# Side-chain replacements in a minibinder against ribonuclease P protein

The target is the protein component of bacterial ribonuclease P.

Target sequence: MLSRANRLTLGVDYRSVVRRGTRCAGAHTVTHIMARSDDDVRFGFIVSKAVGNAVVRNTVRRRLKAVCHEALAELDPGRDVVIRALNVSADADFATLRAEVLRCLRRGRA

Starting minibinder: QLSRYFEVELDPFEADGRSMLFVTITDYRGNMVFAVFEFDEDGNVKISKRDAREIIEEIAERLGVSIELAEEFLELIAEARAEDQ

Backbone model:
């Protein structure tokens, strides 16, 4: 489970990452990554109402959080990340979402 | 006129109990501007004077449009409401 210490919460932080971060687009998601000056790693999730009803959105959000929790063990520190779910993300299986998100997260330190 | 040459997407979302708006502006060449704003308790978009200035400047610079047109995009964003989606 992704802890509160690893979550973006404020709109200004979301805005900074989407404006200034490096963008990595997949078929179902767009990942924005911005370097931090300290070692913290924080994740934010944009799953808009256009993705589906509350059950669908909660499922997509939970899947993305699970991928990020897994990624913490391997990612270099010092980044803020925003993952935006495209409308088609609700149709993707977990393995597909995981693969494209991990590809983007790993690219930020290659 | 805006819809002919630009696409503006306004996507409300919720994160950790906060109601927010994700904004994408795309020109005909595929250049993009992204922004995030919070909604206030009445469902109106919260835009500070500093945020407004920064976003107008970025829209104008990234999309190559006048300051006046960038202000029109901000006015469109400001009309969004949490209940409109």
């Amino acid at each position: 489970m992704l802890s509160r210490a690893n979550r973006l919460t404020l709109g200004v932080d979301y805005r900074s990452v989407v404006r200034r971060g490096t963008r990595c687009a997949g078929a179902h998601t767009v990942t924005h990554i911005m370097a931090r000056s300290d070692d913290d790693v924080r994740f934010g999730f944009i799953v808009s109402k256009a993705v589906g009803n509350a059950v669908v959105r909660n499922t997509v959000r939970r899947r993305l959080k699970a991928v990020c929790h897994e990624a913490l063990a391997e990612l270099d520190p010092g980044r803020d990340v925003v993952i935006r779910a495209l409308n088609v993300s609700a149709d993707a299986d977990f393995a597909t979402l995981r693969a494209e998100v991990l590809r983007c997260l790993r690219r930020g330190r290659a | 006129q805006l819809s002919r040459y630009f696409e503006v997407e306004l996507d409300p979302f919720e994160a950790d109990g906060r109601s927010m708006l994700f904004v994408t502006i795309t020109d005909y060449r595929g250049n993009m501007v992204f922004a995030v704003f919070e909604f206030d308790e009445d469902g109106n978009v919260k835009i500070s004077k500093r945020d407004a200035r920064e976003i107008i400047e970025e829209i104008a610079e990234r999309l190559g449009v006048s300051i006046e047109l960038a202000e029109e995009f901000l006015e469109l964003i400001a009309e969004a409401r949490a209940e409109d989606q």

Every structure and binding outcome here is a prediction from a modeled interface, not a measurement.

## D51S

Binder D51, in the first helix, forms a salt bridge with target R15. Grafting D51S onto the starting design is predicted to loosen its grip on the target. Serine only grazes R15, and the lost charge pair probably explains the decline. The starting sequence remains the working design.

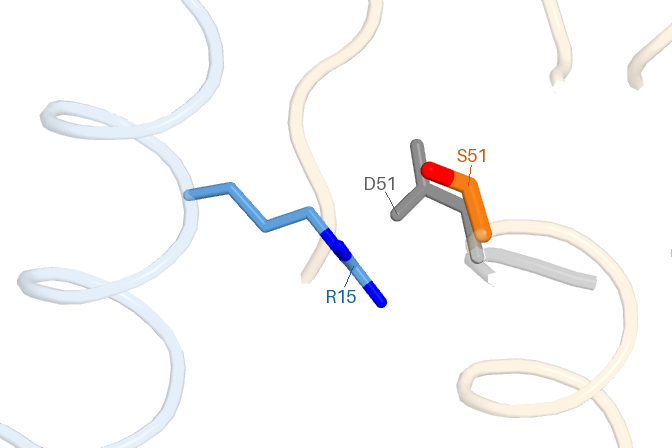
D51S beside target R15, with the old side chain in gray, the new one in orange and the target residue in blue. In every panel, a dashed line is a polar contact in that particular model; the description keeps to bonds found in a majority of the models.

## F34I/E54D

Binder F34, on the third strand, rests against target V18, R23 and H32, while binder E54, in the first helix, brushes target R19. What F34I/E54D produces is much weaker predicted binding. Isoleucine retains only V18, and aspartate makes no lasting contact. Losing the broad aromatic face is a plausible cause, although either replacement could contribute.

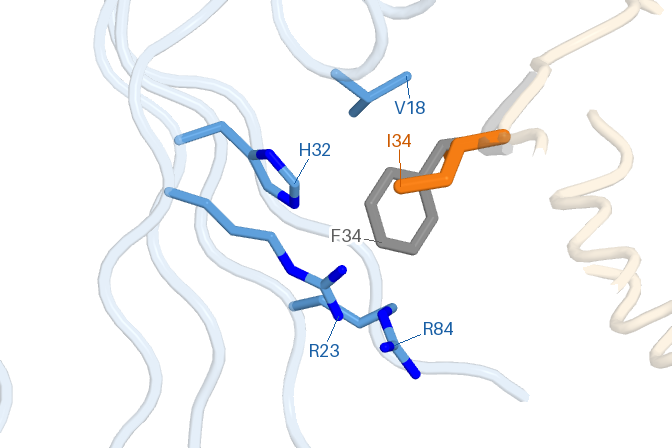
F34I with target V18, R23, H32 and R84.

## D11E

On the first strand, binder D11 lies against target S48. Following D11E, the binder is predicted to bind about as strongly as before. Glutamate hydrogen-bonds to S48, but the backbone hydrogen bond between binder P12 and target K49 disappears. Gain and loss may cancel, and the replacement is not kept.

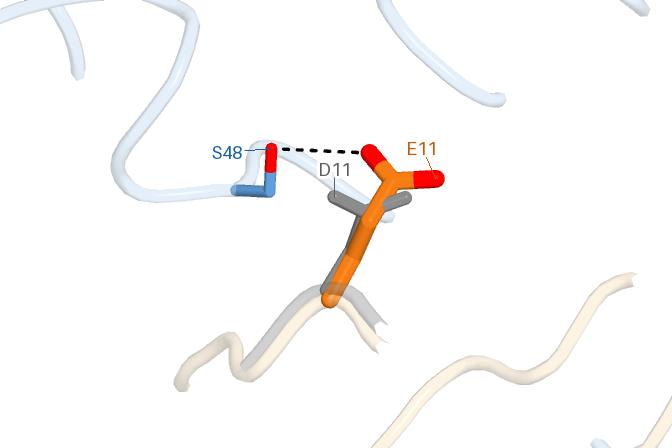
D11E beside target S48.

## P12Q/F13L

Binder P12 makes that backbone bond to target K49, and its neighbor F13 nestles against target Y14, I46 and S48. Incorporating P12Q/F13L is expected to reduce affinity sharply. The mutant has no reliable modeled position on the target, so new contacts cannot be read. Proline's rigidity, phenylalanine's bulk or both may help seat the first strand.

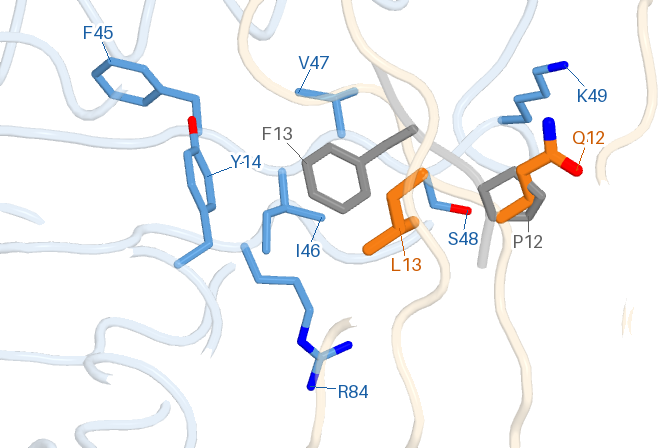
P12Q/F13L with target Y14, I46, S48, K49 and nearby residues.

## D16Q/E38Q

Binder D16, in a loop, forms a salt bridge with target R7 and touches target T9. Binder E38, on the third strand, sits against target G11 and hydrogen-bonds to its backbone. Given D16Q/E38Q, the mutant is expected to fall far short of the working design in binding.

Binder Q16 keeps the T9 contact but loses the bridge, Q38 preserves both contacts with G11, and binder A15 now meets target Y14. Removing two negative charges beside an arginine-rich surface may be costly even when most contacts survive, but this mutant cannot show which charge matters.

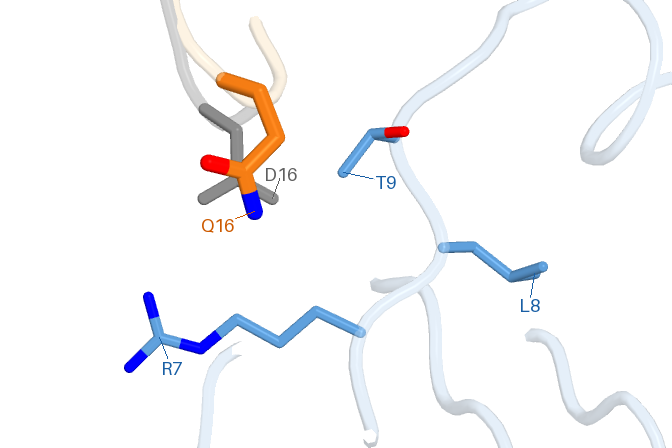
D16Q with target R7, L8 and T9.

## F37Y

Binder F37, on the third strand, has no consistent contact with the target. Following F37Y, the complex shows improved predicted binding. Tyrosine settles against target R15, perhaps because a ring with a polar hydroxyl suits the flat, charged end of arginine. This mutant becomes the working design.

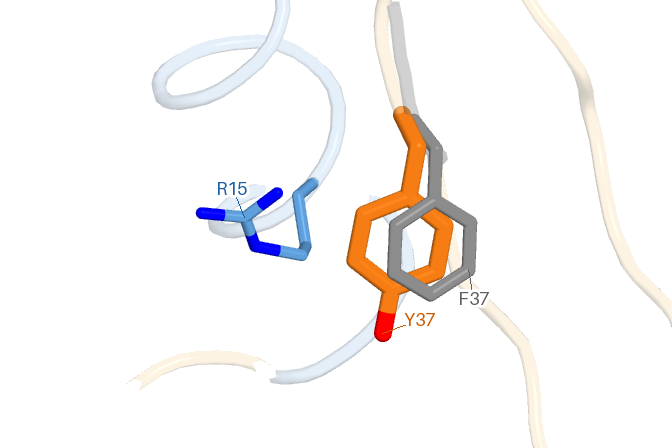
F37Y beside target R15.

## Y37F/D51E

Binder Y37 and D51 both engage target R15, through packing and a salt bridge respectively. Grafting Y37F/D51E onto the working design loosens its modeled grip. Glutamate keeps the bridge and also lies along R15, whereas phenylalanine hardly reaches it. Undoing the favorable tyrosine is the likeliest cause, and the effect of D51E alone remains unknown.

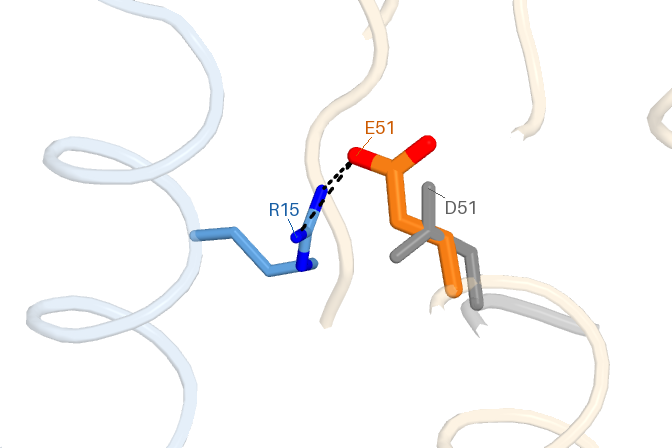
D51E beside target R15.

## F13Y

In the working design, binder F13 fits against target Y14 and I46. What F13Y produces is far weaker computed binding, and the mutant cannot be placed on the target with confidence. The added hydroxyl may lack room or a hydrogen-bond partner in this largely nonpolar patch. Notice that the same chemical change helps at binder position 37: its value depends on the surroundings.

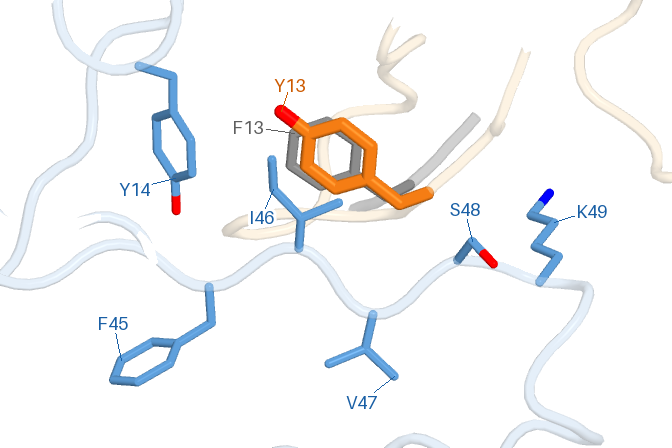
F13Y with target Y14, F45, I46, V47, S48 and K49.

## A35S/R50E

Binder A35, on the third strand, just grazes target V18, and binder R50, in the first helix, has no stable target partner. Following A35S/R50E, the binder is predicted to bind more strongly.

Serine lightly brushes target R15, V18 and R19, and glutamate makes no lasting contact, so the contacts do not explain the gain. The charge reversal may suit the positively charged target, but neither replacement can be credited alone. Both join F37Y in the working design.

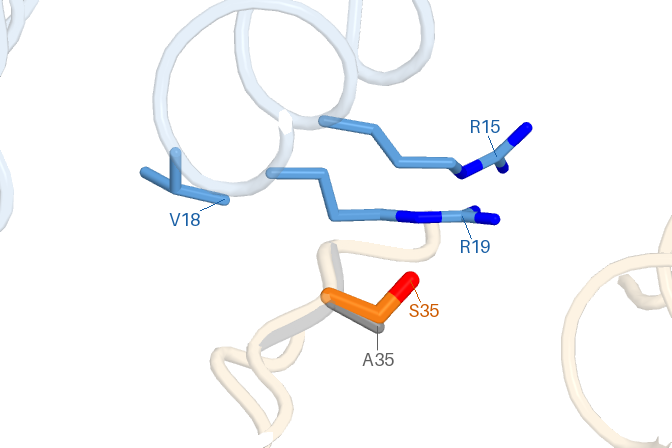
A35S with target R15, V18 and R19.

## F34L/S35D

Binder F34 covers target V18, R23 and H32, while binder S35 skims target R15, V18 and R19. Incorporating F34L/S35D is predicted to reduce affinity.

Aspartate forms salt bridges with R15 and R19, but leucine holds only V18. Binder Y37 also loses its packing against R15, and binder R62 comes close to the like-charged target R20. The new bridges apparently cannot offset these costs, a reason to inspect the whole interface after any replacement.

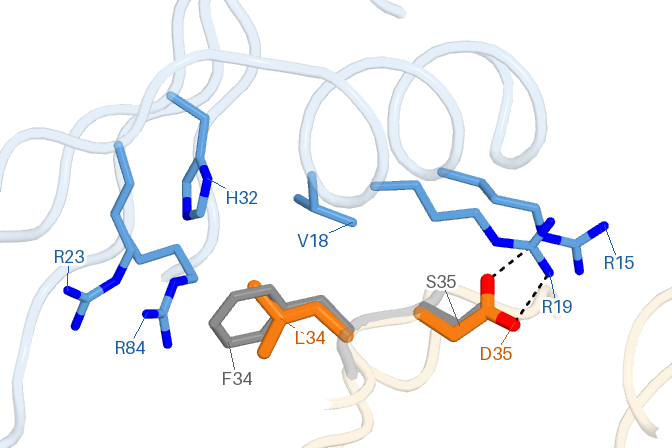
F34L/S35D with target R15, V18, R19, R23, H32 and R84.

## F34N/S35A

This mutant exchanges the binder's ring over target V18, R23 and H32 for a small amide, and returns the lightly engaged binder S35 to alanine. Given F34N/S35A, it is expected to bind less well than the working design.

Asparagine contacts only V18, which alanine merely grazes. Binder R18 gains contact with target L10, and binder E58 a salt bridge with target R19. The missing ring probably outweighs these additions, though the reversion may also contribute.

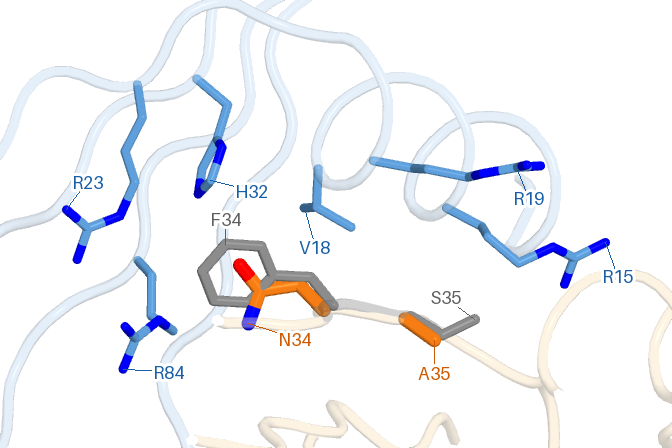
F34N/S35A with target R15, V18, R19, R23, H32 and R84.

## F22E

Binder F22, on the second strand, presses against target V18, I46 and R84. Following F22E, the complex shows severely impaired predicted binding.

Glutamate still touches I46 and R84 and forms a salt bridge with the latter, but loses V18. Elsewhere, binder Y37 slips off target R15, while binder M20 and E58 gain contacts with target G11 and R19. Placing a charge in a partly hydrophobic site likely costs more than the bridge repays.

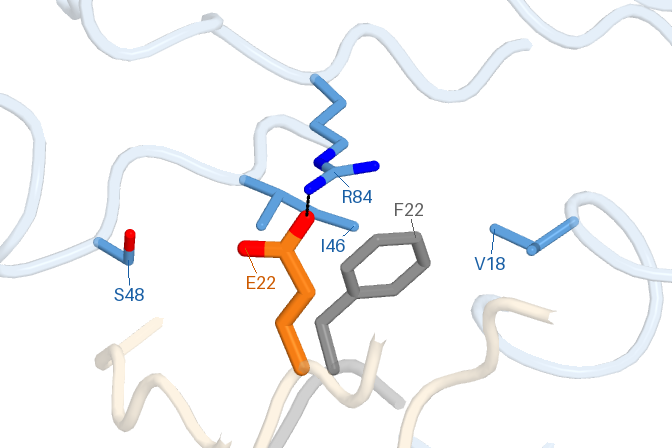
F22E with target V18, I46, S48 and R84.

## L76E

Binder L76, in the second helix, makes no regular contact with the target. Grafting L76E onto the working design leaves its predicted grip essentially unchanged. Glutamate finds no partner either, suggesting that extra negative charge does not help just anywhere. The working design keeps leucine.

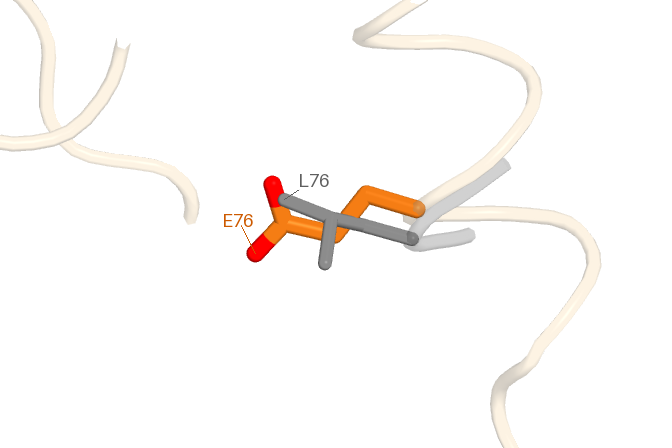
L76E, with no target residue near enough to draw.

## F34S

Here binder F34, which spans target V18, R23 and H32, is replaced on its own. What F34S produces is weaker predicted binding.

Serine only skims target V18 and R19. Target R15 also loses a backbone hydrogen bond from binder V36 and the packing of binder Y37, although binder F13, M20 and E58 gain contacts. This single replacement isolates the value of the ring, which may both cover its own patch and position the rest of the strand.

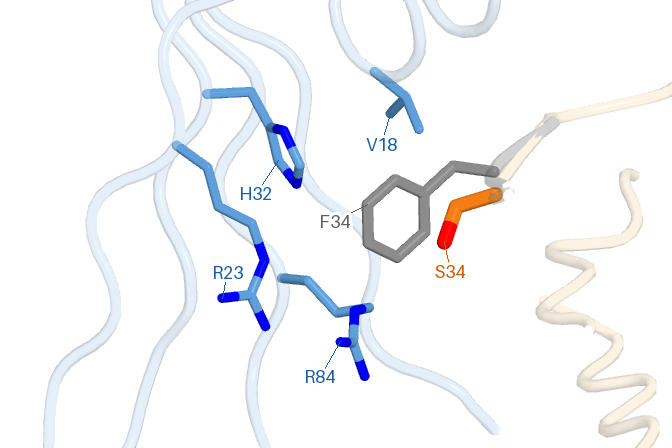
F34S with target V18, R23, H32 and R84.

## D16G/E83D

Two binder loop residues form salt bridges in the working design, D16 with target R7 and E83 with target K49. Following D16G/E83D, the binder is expected to bind about as strongly as before.

Both bridges vanish, with glycine making no steady contact and aspartate scarcely reaching K49, while binder M20 picks up target G11. These loop bridges seem dispensable, which hints that E38Q is the costlier half of D16Q/E38Q. Neither replacement is carried forward.

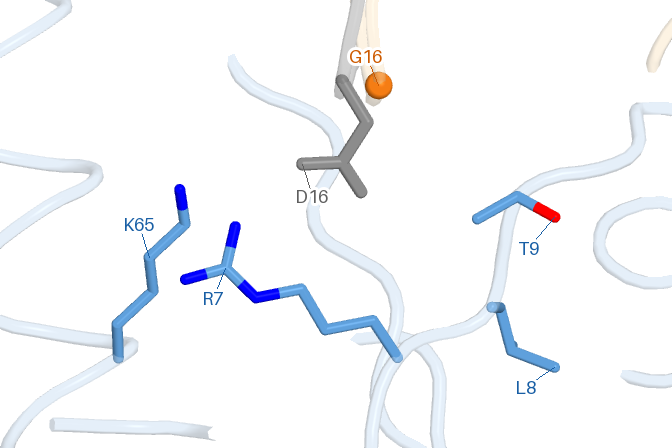
D16G with target R7, L8, T9 and K65.

## E38L

Binder E38 lies against target G11 and hydrogen-bonds to its backbone. Incorporating E38L is predicted to reduce affinity greatly, and no trustworthy bound arrangement emerges. Leucine's side chain offers neither a hydrogen bond nor a charge. Since glutamine keeps the bond in D16Q/E38Q and that mutant still fares badly, the charge itself may matter here.

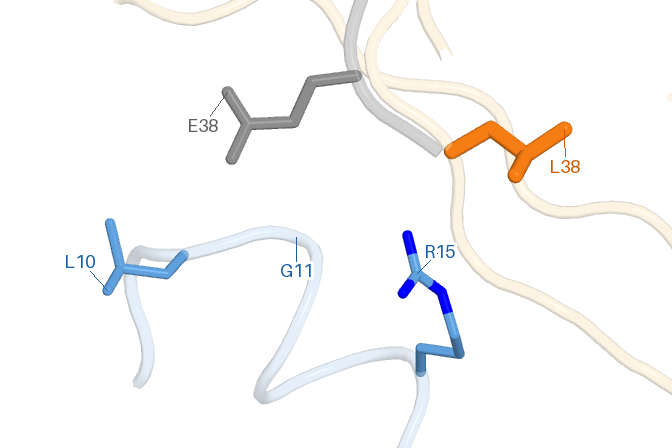
E38L laid onto the earlier design's pose, with target L10, G11 and R15.

## K46R

Binder K46 sits in a loop without a steady target partner. Given K46R, the mutant is expected to roughly equal the working design in binding. Arginine keeps the positive charge and likewise stays unengaged, so the target probably sees little difference. The replacement is set aside.

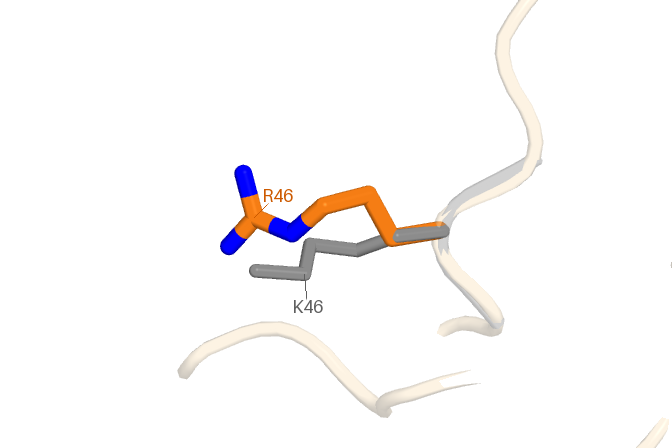
K46R, with no target residue close enough to show.

## S35W

Binder S35 makes only glancing contact with target R15, V18 and R19. Following S35W, the modeled complex shows greatly impaired binding. Tryptophan lies against R15 and R19, and binder E58 gains a salt bridge with R19, so the contacts alone do not explain the drop. The large ring may crowd a site that accommodates alanine or serine. The working design retains serine.

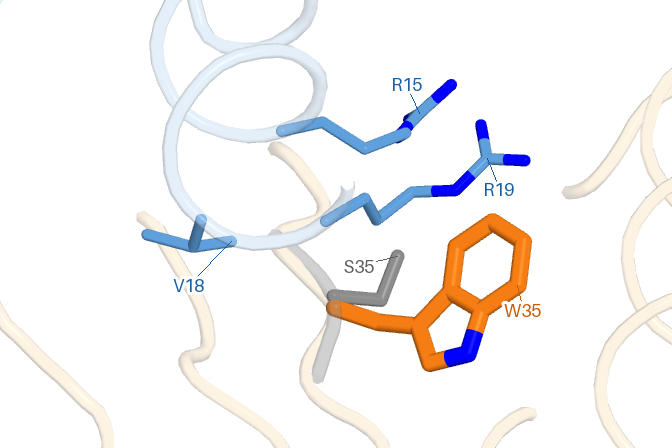
S35W with target R15, V18 and R19.

## A35S/F37Y/R50E and what the target wants

The best design overall carries A35S/F37Y/R50E. It is predicted to bind better than the starting minibinder, and its interface is modeled with confidence.

Final sequence: QLSRYFEVELDPFEADGRSMLFVTITDYRGNMVFSVYEFDEDGNVKISKEDAREIIEEIAERLGVSIELAEEFLELIAEARAEDQ

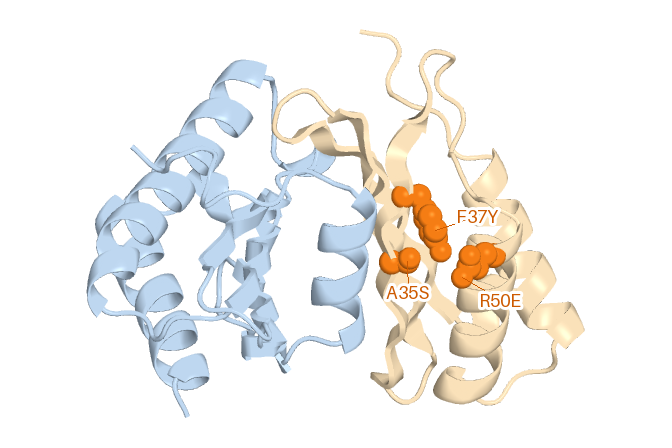
The whole final complex, with the target in pale blue, the binder in pale orange and the side chains that differ from the start as orange spheres.

The predictions favor a binder whose strands present three phenylalanines: F13 against target Y14 and I46, F22 against target V18, I46 and R84, and F34 against target V18, R23 and H32. Around them, they favor glutamate at binder position 38 for the backbone of target G11, and tyrosine at 37 with an acidic residue at 51 for target R15. Serine at binder position 35 and glutamate at 50 help as a pair, with their separate shares unknown.

The predictions argue against a hydroxyl on the ring at binder position 13, an acid at 22, smaller side chains at 34, great bulk at 35 and loss of charge at 38 or 51. Binder positions 11, 16, 46, 76 and 83 tolerate at least some change without benefit. Although this target is rich in arginine, the modeled results favor preserving aromatic packing over trading it for new salt bridges.